Sequence changes in a minibinder against a Synergistaceae protein

The surface covered by this binder had three parts: a nonpolar patch on the target's strands, a helical stretch mixing polar and nonpolar side chains, and a charged loop region. The target was a pyridoxamine 5'-phosphate oxidase N-terminal domain-containing protein from Synergistaceae, and the binder was an 85-residue minibinder that met it mainly through helix 2, the following loop and helix 3. Structures and binding effects alike were computed by a model, not measured.

Target sequence: MASKRQMYDFLSKNPFGFLATVSPEGPRVRPFMFQFEDQGCPLFCLSNDKEVFRQLKEDPRCEVAFCSPDWSVTLRIRGVAEFFPGLEQKSRILEGNETLKDMYKTPDNPLFEVFRLTQWEAFFWDFSGKKDPVEK

Starting binder: GRSRVPSPELAARLAALARALAAARARVDELDPDTQALLFRLEIQLFIMLIDMSDDDEVDFDYIRRVVERMERRARRVERKLRGR

The two are predicted to dock like this:
């Protein structure tokens, strides 16, 4: 069984993933990036003018997958997207990411949204073929 | 301007940048820590551009172009470090 520390260490080094969401047309997927851990949950951000925002607001069930650059390790995290005002988290994002700072300018940008992935379950896979669950 | 697709010139620049960063990642062990951090920041930038472009809505490619110009300058620094400057 993997630890939460192992999961967040992996995410800090491999933050580039793909988020799957529910829609009336069936599953949808797009690139998505891990920001940091907040209150024991992975935190993400997005602009509320994107289809993914509308999909998550209608049905917050989702799953995100990450892979190491050499494809040797994957991590999947499923859970429920919980949106919240998050001004502190938004400030932290913009202070730590010049590209997002340039995009949003200020934490109170009306397009800027954050969510925690709550009720999450996660597991690692590698070439051994074994599913390695992450303890919360 | 806003559009659904980049110009062929901008698309080629994005693809070249992606190839350059991938090549640098394959040799990351040869880079000093400061340059490794720069590479990671560039990878973050490129991925954010990919996120922004991966939607059915129109994209502000004038903004994307400005970001790419900055990325290209920084990527040349990483490449010089790999050559042993």
């Amino acid at each position: 069984m993997a630890s939460k520390r192992q999961m967040y260490d992996f995410l800090s080094k491999n933050p580039f993933g793909f988020l799957a969401t529910v829609s009336p047309e069936g599953p949808r997927v797009r690139p998505f990036m891990f920001q940091f851990e907040d209150q024991g949950c992975p935190l993400f951000c997005l602009s509320n003018d994107k289809e993914v925002f509308r999909q998550l607001k209608e049905d917050p069930r989702c799953e995100v997958a990450f892979c190491s650059p050499d494809w040797s390790v994957t991590l999947r995290i499923r859970g429920v997207a919980e949106f919240f005002p998050g001004l502190e988290q938004k400030s932290r994002i913009l202070e730590g990411n010049e590209t997002l700072k340039d995009m949003y300018k200020t934490p109170d940008n009306p397009l800027f949204e954050v969510f925690r992935l709550t009720q999450w379950e996660a597991f690692f896979w590698d070439f051994s073929g074994k599913k390695d669950p992450v303890e919360k | 301007g806003r559009s659904r697709v980049p110009s062929p010139e901008l698309a080629a620049r994005l693809a070249a940048l992606a190839r350059a960063l991938a090549a640098a990642r394959a040799r990351v062990d040869e880079l000093d820590p400061d340059t490794q951090a720069l590479l990671f920041r560039l990878e973050i930038q490129l991925f954010i551009m990919l996120i922004d472009m991966s939607d059915d809505d129109e994209v502000d490619f004038d903004y994307i172009r400005r970001v790419v110009e900055r990325m290209e300058r920084r990527a040349r620094r990483v490449e010089r470090k790999l050559r042993g400057r």

Each mutant was built on the best design so far, called the reference, and compared with it. Mutations always refer to the binder.

With F47L + D52W present, the binder's hold on the target was predicted to loosen. On binder helix 2, Phe47 had rested against target Phe16, Pro31, Phe32 and Met33, while binder Asp52 made a salt bridge and a backbone hydrogen bond with target Lys50. The mutant could not be placed reliably, so the cost of losing the ring could not be separated from that of losing the charge.

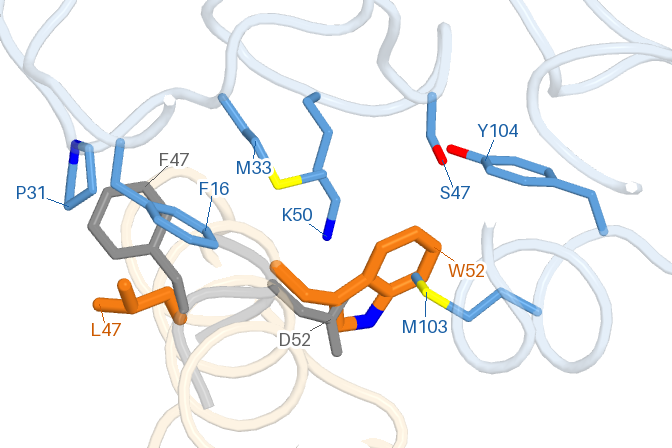
F47L + D52W near target Phe16, Pro31, Met33 and Lys50, with old side chains in gray, new ones in orange and target residues in blue. Here and below, any dashes link polar atoms that lie close in one sampled model; some don't hold up in repeat predictions, and the text doesn't count them.

Predicted binding with I48T improved greatly. On helix 2, the isoleucine had touched target Met33, Thr99 and Leu100. Threonine kept the latter two contacts and added a hydrogen bond to target Asn97. Binder Ile51 also reached target Met33, and binder Asp52 reached target Met103, although binder Gln45 lost its hydrogen bond to target Thr99. A smaller side chain offering both a methyl and a hydroxyl probably suited this partly polar site. This mutant became the reference.

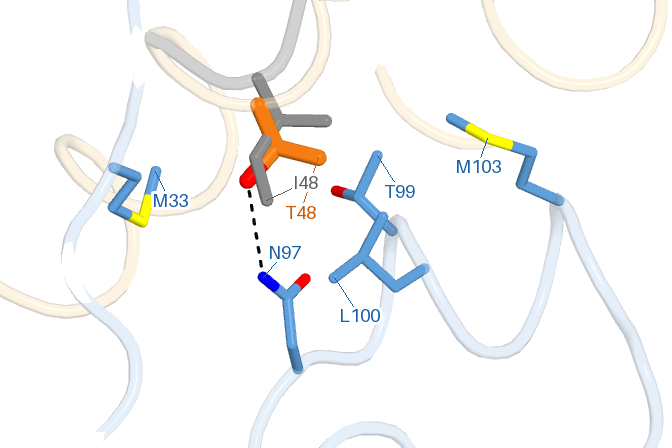
I48T with target Met33, Asn97, Thr99 and Leu100.

For modelled binding, T48I + D52E was detrimental. Restoring isoleucine removed the hydrogen bond to target Asn97, whereas glutamate kept the salt bridge to target Lys50 but lost the backbone hydrogen bond. Given the preceding result, the reversal at binder position 48 was a likely cause, leaving the effect of the longer acid uncertain.

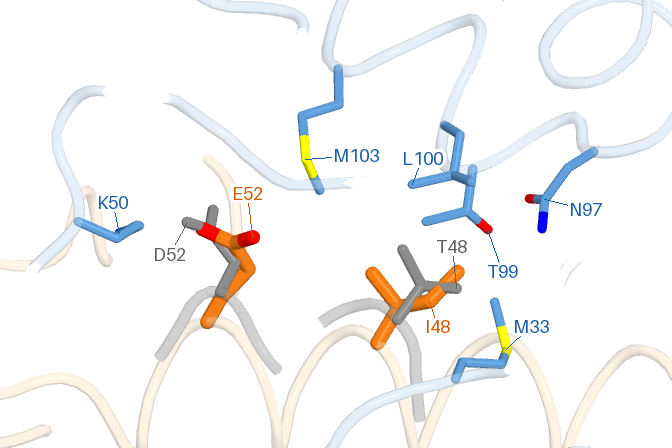
T48I + D52E with target Lys50, Asn97, Thr99 and Met103.

The computed interface for F40R + V67I was rated about equal to that of the reference. On helix 2, binder Phe40 had lain against target Pro15 and Phe16. Arginine retained the Phe16 contact and hydrogen-bonded to the backbone of target Lys13, perhaps offsetting the lost packing. On helix 3, isoleucine touched target Thr99 and Asp102 just as valine had. Neither mutation was kept.

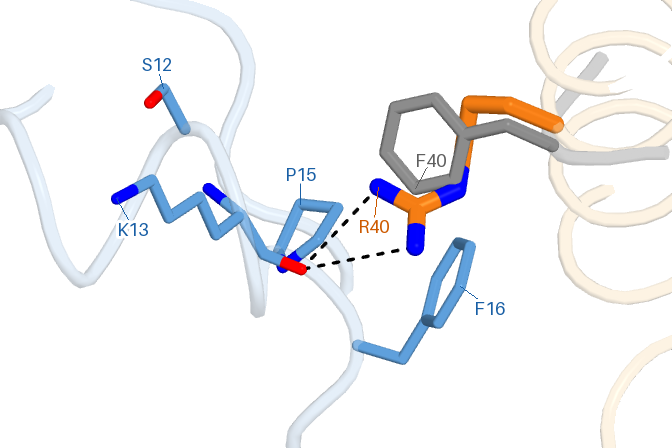
F40R with target Lys13, Pro15 and Phe16.

For I44R + D56L, predicted binding was lower. Arginine still met target Phe16 and Met33, as binder Ile44 had from helix 2, but brought a charge to a nonpolar surface, where shedding its water could be costly. In the loop, leucine removed the like-charge pairing of binder Asp56 with target Glu51 and found no stable contact. Any relief from that repulsion was apparently insufficient.

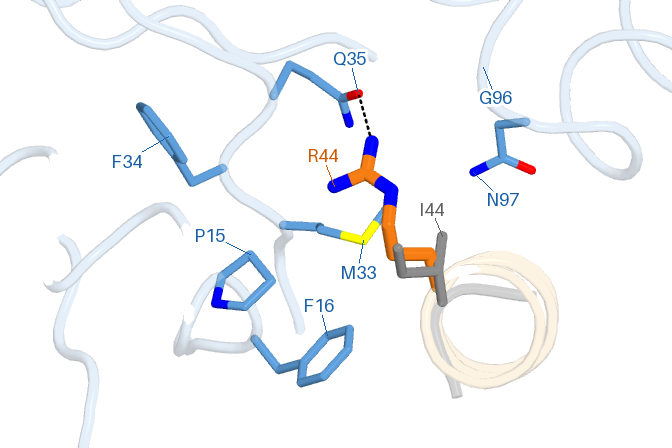
I44R with target Pro15, Phe16 and Met33.

With V67I swapped in alone, the binder was expected to bind much like the reference, so valine stayed. Both side chains contacted target Thr99 and Asp102, and the extra carbon found no new partner. This also suggested that F40R had been roughly neutral in the earlier pair.

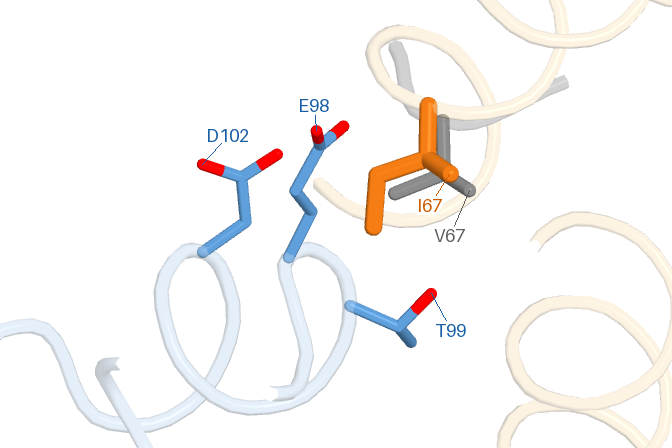
V67I with target Glu98, Thr99 and Asp102.

Once F47L + R70M was introduced, the modelled grip on the target weakened. Of the ring's four target partners, leucine retained only Phe16, and binder Phe40, Glu43 and Ile44 all lost contact with that residue. On helix 3, methionine could not replace the salt bridges from binder Arg70 to target Glu98 and Asp102. Either the lost packing or the lost charge pairing could have mattered.

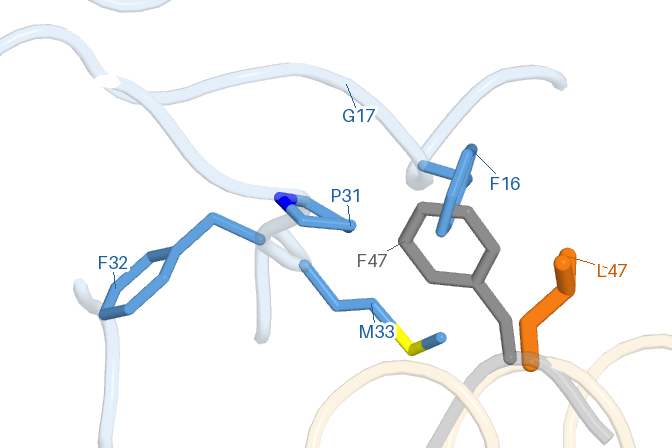
F47L with target Phe16, Pro31, Phe32 and Met33.

Computed binding with R2Y + Y63M held about level. Binder Arg2, in a loop, had only grazed target Asp49, and tyrosine there made no lasting contact. On helix 3, methionine covered target Asp102 and Met103 as binder Tyr63 had, suggesting that this position did not need an aromatic ring. The reference was unchanged.

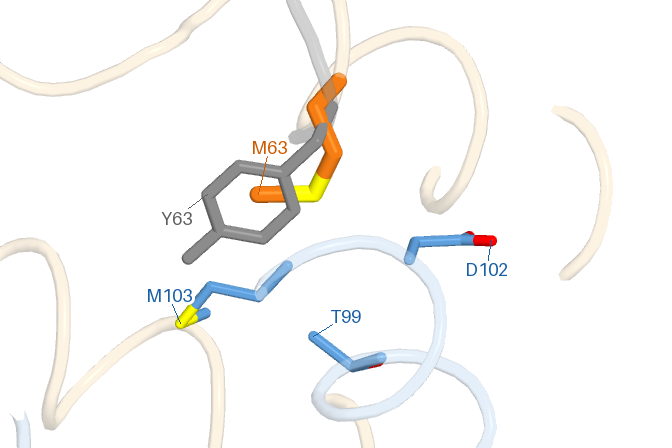
Y63M with target Thr99, Asp102 and Met103.

I51W + R70N was predicted to be detrimental to binding. On helix 2, binder Ile51 had fitted against target Pro31, Phe32 and Met33. The bulkier tryptophan gave up Pro31 and reached target Cys45, while the short, neutral asparagine lost both salt bridges of binder Arg70. Reaching a new partner did not appear to make up for those losses.

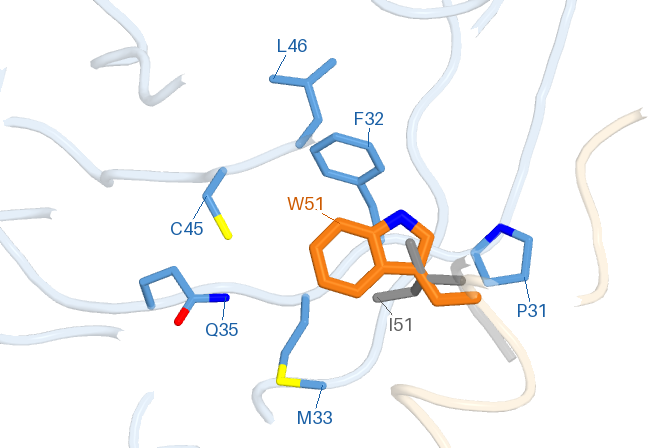
I51W with target Pro31, Phe32, Met33 and Cys45.

The modelled interface for T48I + L50Q was rated far worse than that of the reference, and no dependable bound arrangement emerged. Isoleucine lacked the hydroxyl that had bonded to target Asn97, and glutamine put a polar amide where binder Leu50, on helix 2, had touched target Pro31. Isoleucine had already fared poorly at position 48, so the share due to glutamine was unclear.

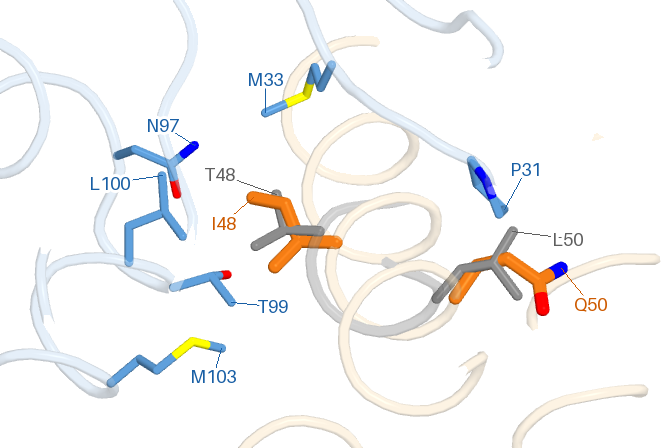
T48I + L50Q with target Pro31, Asn97, Thr99 and Leu100.

For F47L alone, expected binding was lower. Leucine again lost target Pro31, Phe32 and Met33, while target Phe16 exchanged binder Phe40, Glu43 and Ile44 for binder Leu50 and Ile51. This single mutation showed that being hydrophobic was not enough in the model. The broad, flat ring seemed both to span the strand patch and to organize the packing around it.

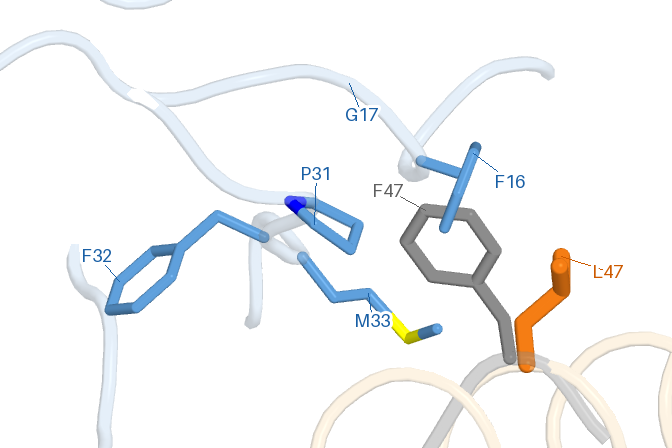
F47L beside target Phe16, Gly17, Pro31, Phe32 and Met33.

Swapping in D57T + Y63L gave a stronger predicted binder. In the loop, binder Asp57 had only brushed target Asp49, Lys50 and Glu51. Threonine hydrogen-bonded to that lysine and removed a negative charge near two target acids. Leucine preserved the tyrosine's contacts with target Asp102 and Met103. The loop change offered the more visible explanation, but neither mutation was tested alone. Both entered the new reference.

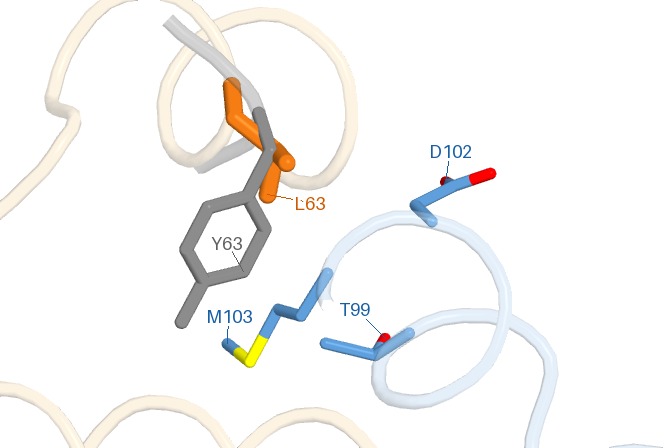
Y63L with target Thr99, Asp102 and Met103.

With F40H + T48M present, the binder's hold was predicted to loosen sharply, and its position on the target became uncertain. Histidine put a more polar ring where binder Phe40 had met target Lys13, Pro15 and Phe16. Methionine, like isoleucine before it, was larger than threonine and lacked its hydroxyl for target Asn97. That fitted a preference for a small polar residue at position 48, without proving it.

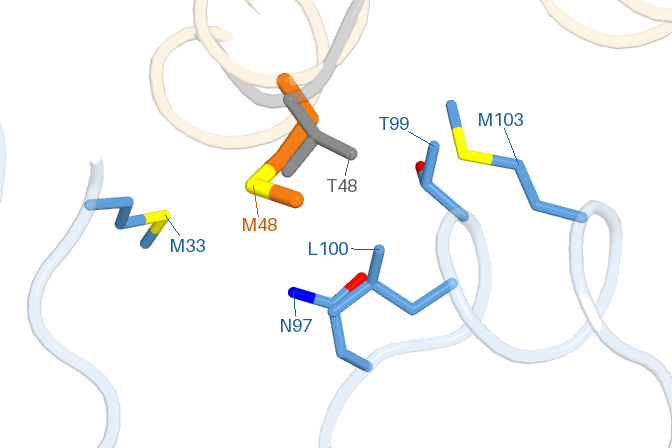
T48M with target Met33, Asn97, Thr99 and Leu100.

Modelled binding with F47I + I51F worsened greatly. The pair exchanged two binder side chains one helical turn apart, both of which had contacted target Pro31, Phe32 and Met33. There was no trustworthy complex to inspect, but the composition was unchanged, so the placement of each shape probably mattered more than total hydrophobicity.

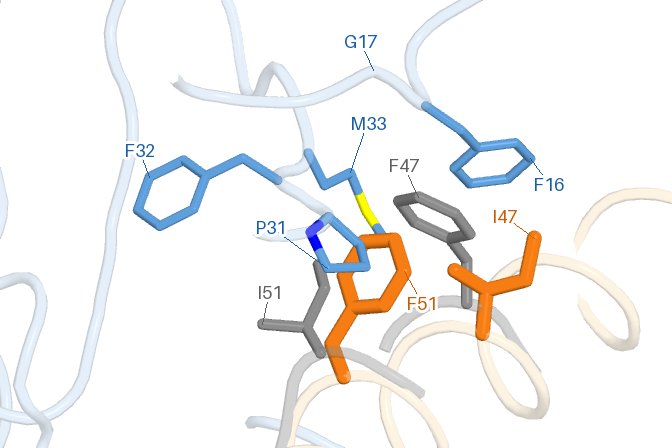
F47I + I51F with target Phe16, Pro31, Phe32 and Met33.

For predicted binding, F47I + T57Y was strongly detrimental. Isoleucine kept target Phe16 and Met33 but lost Pro31 and Phe32, and binder Phe40, Glu43 and Ile44 again parted from target Phe16. Tyrosine lay against target Asp49 and Lys50 without the threonine's hydrogen bond. The disturbance resembled that of F47L, although the loop mutation may have added to it.

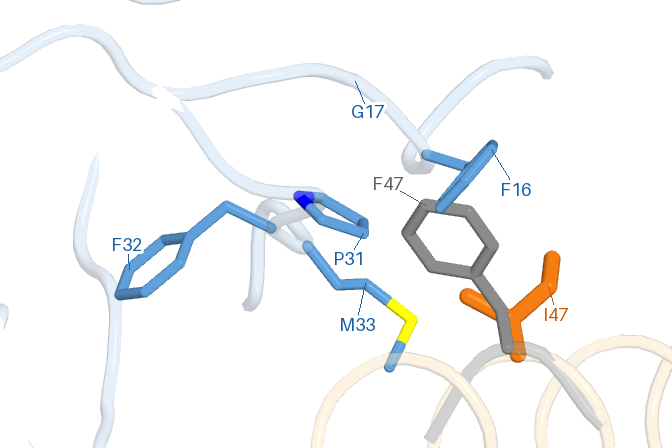
F47I with target Phe16, Pro31, Phe32 and Met33.

The computed interface for E43V + D52W was rated below that of the reference. On helix 2, valine touched target Phe16 as glutamate had. Tryptophan preserved the backbone hydrogen bond to target Lys50 and the contact with target Met103, but could not form the aspartate's salt bridge. That missing charge pair was a plausible cause, though not an isolated one.

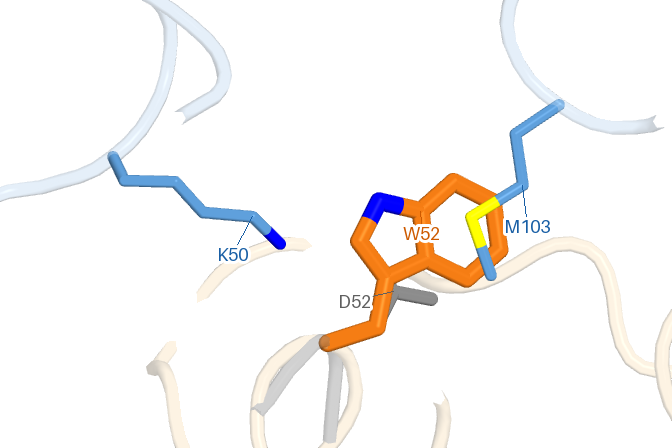
D52W with target Lys50 and Met103.

For M49I + M71A, predicted binding was higher, and both mutations passed into the reference. At binder position 49 on helix 2, methionine and isoleucine alike only skimmed target Thr99. At position 71 on helix 3, neither side chain had a steady target partner. The contacts did not explain the gain, though altered packing within the binder was one possibility.

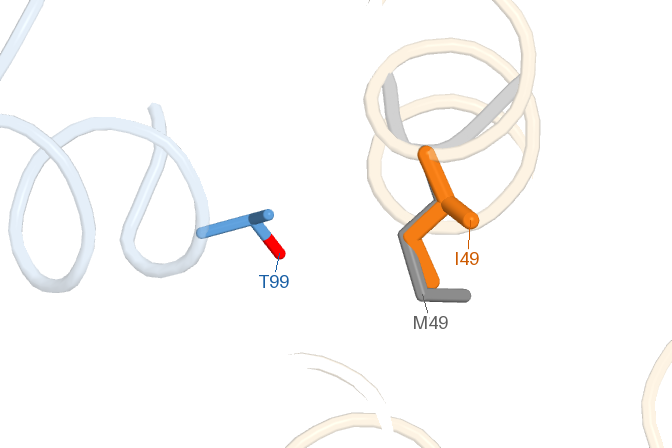
M49I with target Thr99.

Putting F47L into this reference left a weaker predicted binder. As before, leucine reached only target Phe16, which lost its contacts with binder Phe40, Glu43 and Ile44. The gains elsewhere had apparently not made the ring dispensable.

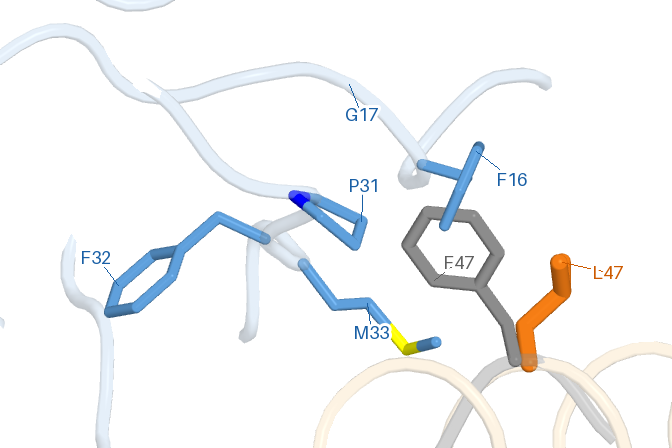
F47L near target Phe16, Pro31, Phe32 and Met33.

With F40L + D55P in place, the binder's hold was expected to slacken. Leucine kept target Phe16 but lost Pro15. In the loop, binder Asp55 had touched target Lys50 and Glu51 and hydrogen-bonded to the latter's backbone, despite their like charges. Proline made no steady contact and may have reshaped the loop, since binder Ser54 moved from target Pro31 to Lys50. The two effects could not be separated.

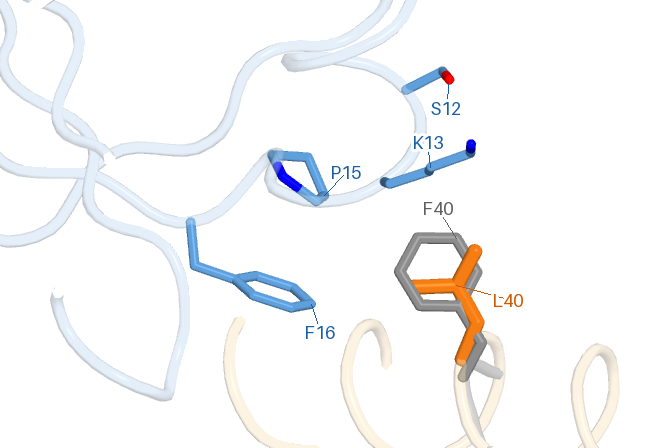
F40L with target Lys13, Pro15 and Phe16.

The best design overall carried I48T + M49I + D57T + Y63L + M71A. Its interface was modelled with confidence, and its predicted binding ranked far above that of the start.

Final binder: GRSRVPSPELAARLAALARALAAARARVDELDPDTQALLFRLEIQLFTILIDMSDDTEVDFDLIRRVVERAERRARRVERKLRGR

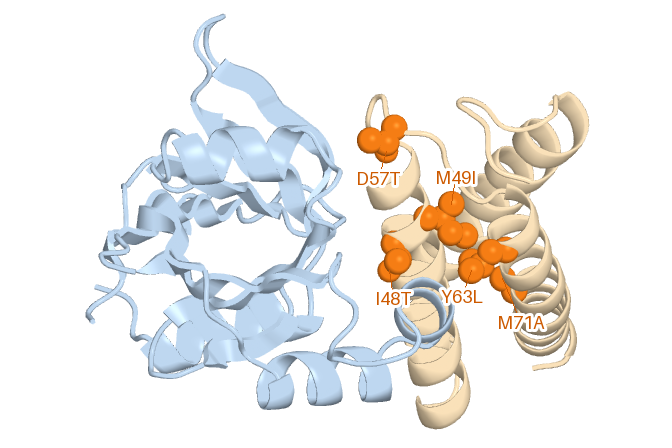
The final complex, with the target in pale blue, the binder in pale orange and side chains that differ from the start as orange spheres.

The predictions favored a nonpolar face on binder helix 2, centered on an aromatic Phe47 and flanked by Ile44, Leu50 and Ile51, over target Phe16, Pro31, Phe32 and Met33. Beside it, they favored a small hydrogen-bonding side chain, binder Thr48, facing target Asn97. Single mutations supported the choices at positions 47 and 48. Less direct evidence from pairs favored binder Asp52 and Thr57 at target Lys50, binder Asp55 at the backbone of target Glu51, and a positive binder Arg70 near target Asp102. Binder Ile49 and Ala71 were favored together, for no evident reason at the interface.

The binder had some latitude at positions 40, 63 and 67, which accepted arginine, methionine or leucine, and isoleucine, respectively. The predictions argued against aliphatic replacements for binder Phe47 and larger nonpolar residues at position 48. More tentatively, they disfavored a positive charge at position 44, bulky aromatics at 51 or 52, proline at 55 and a neutral residue at 70.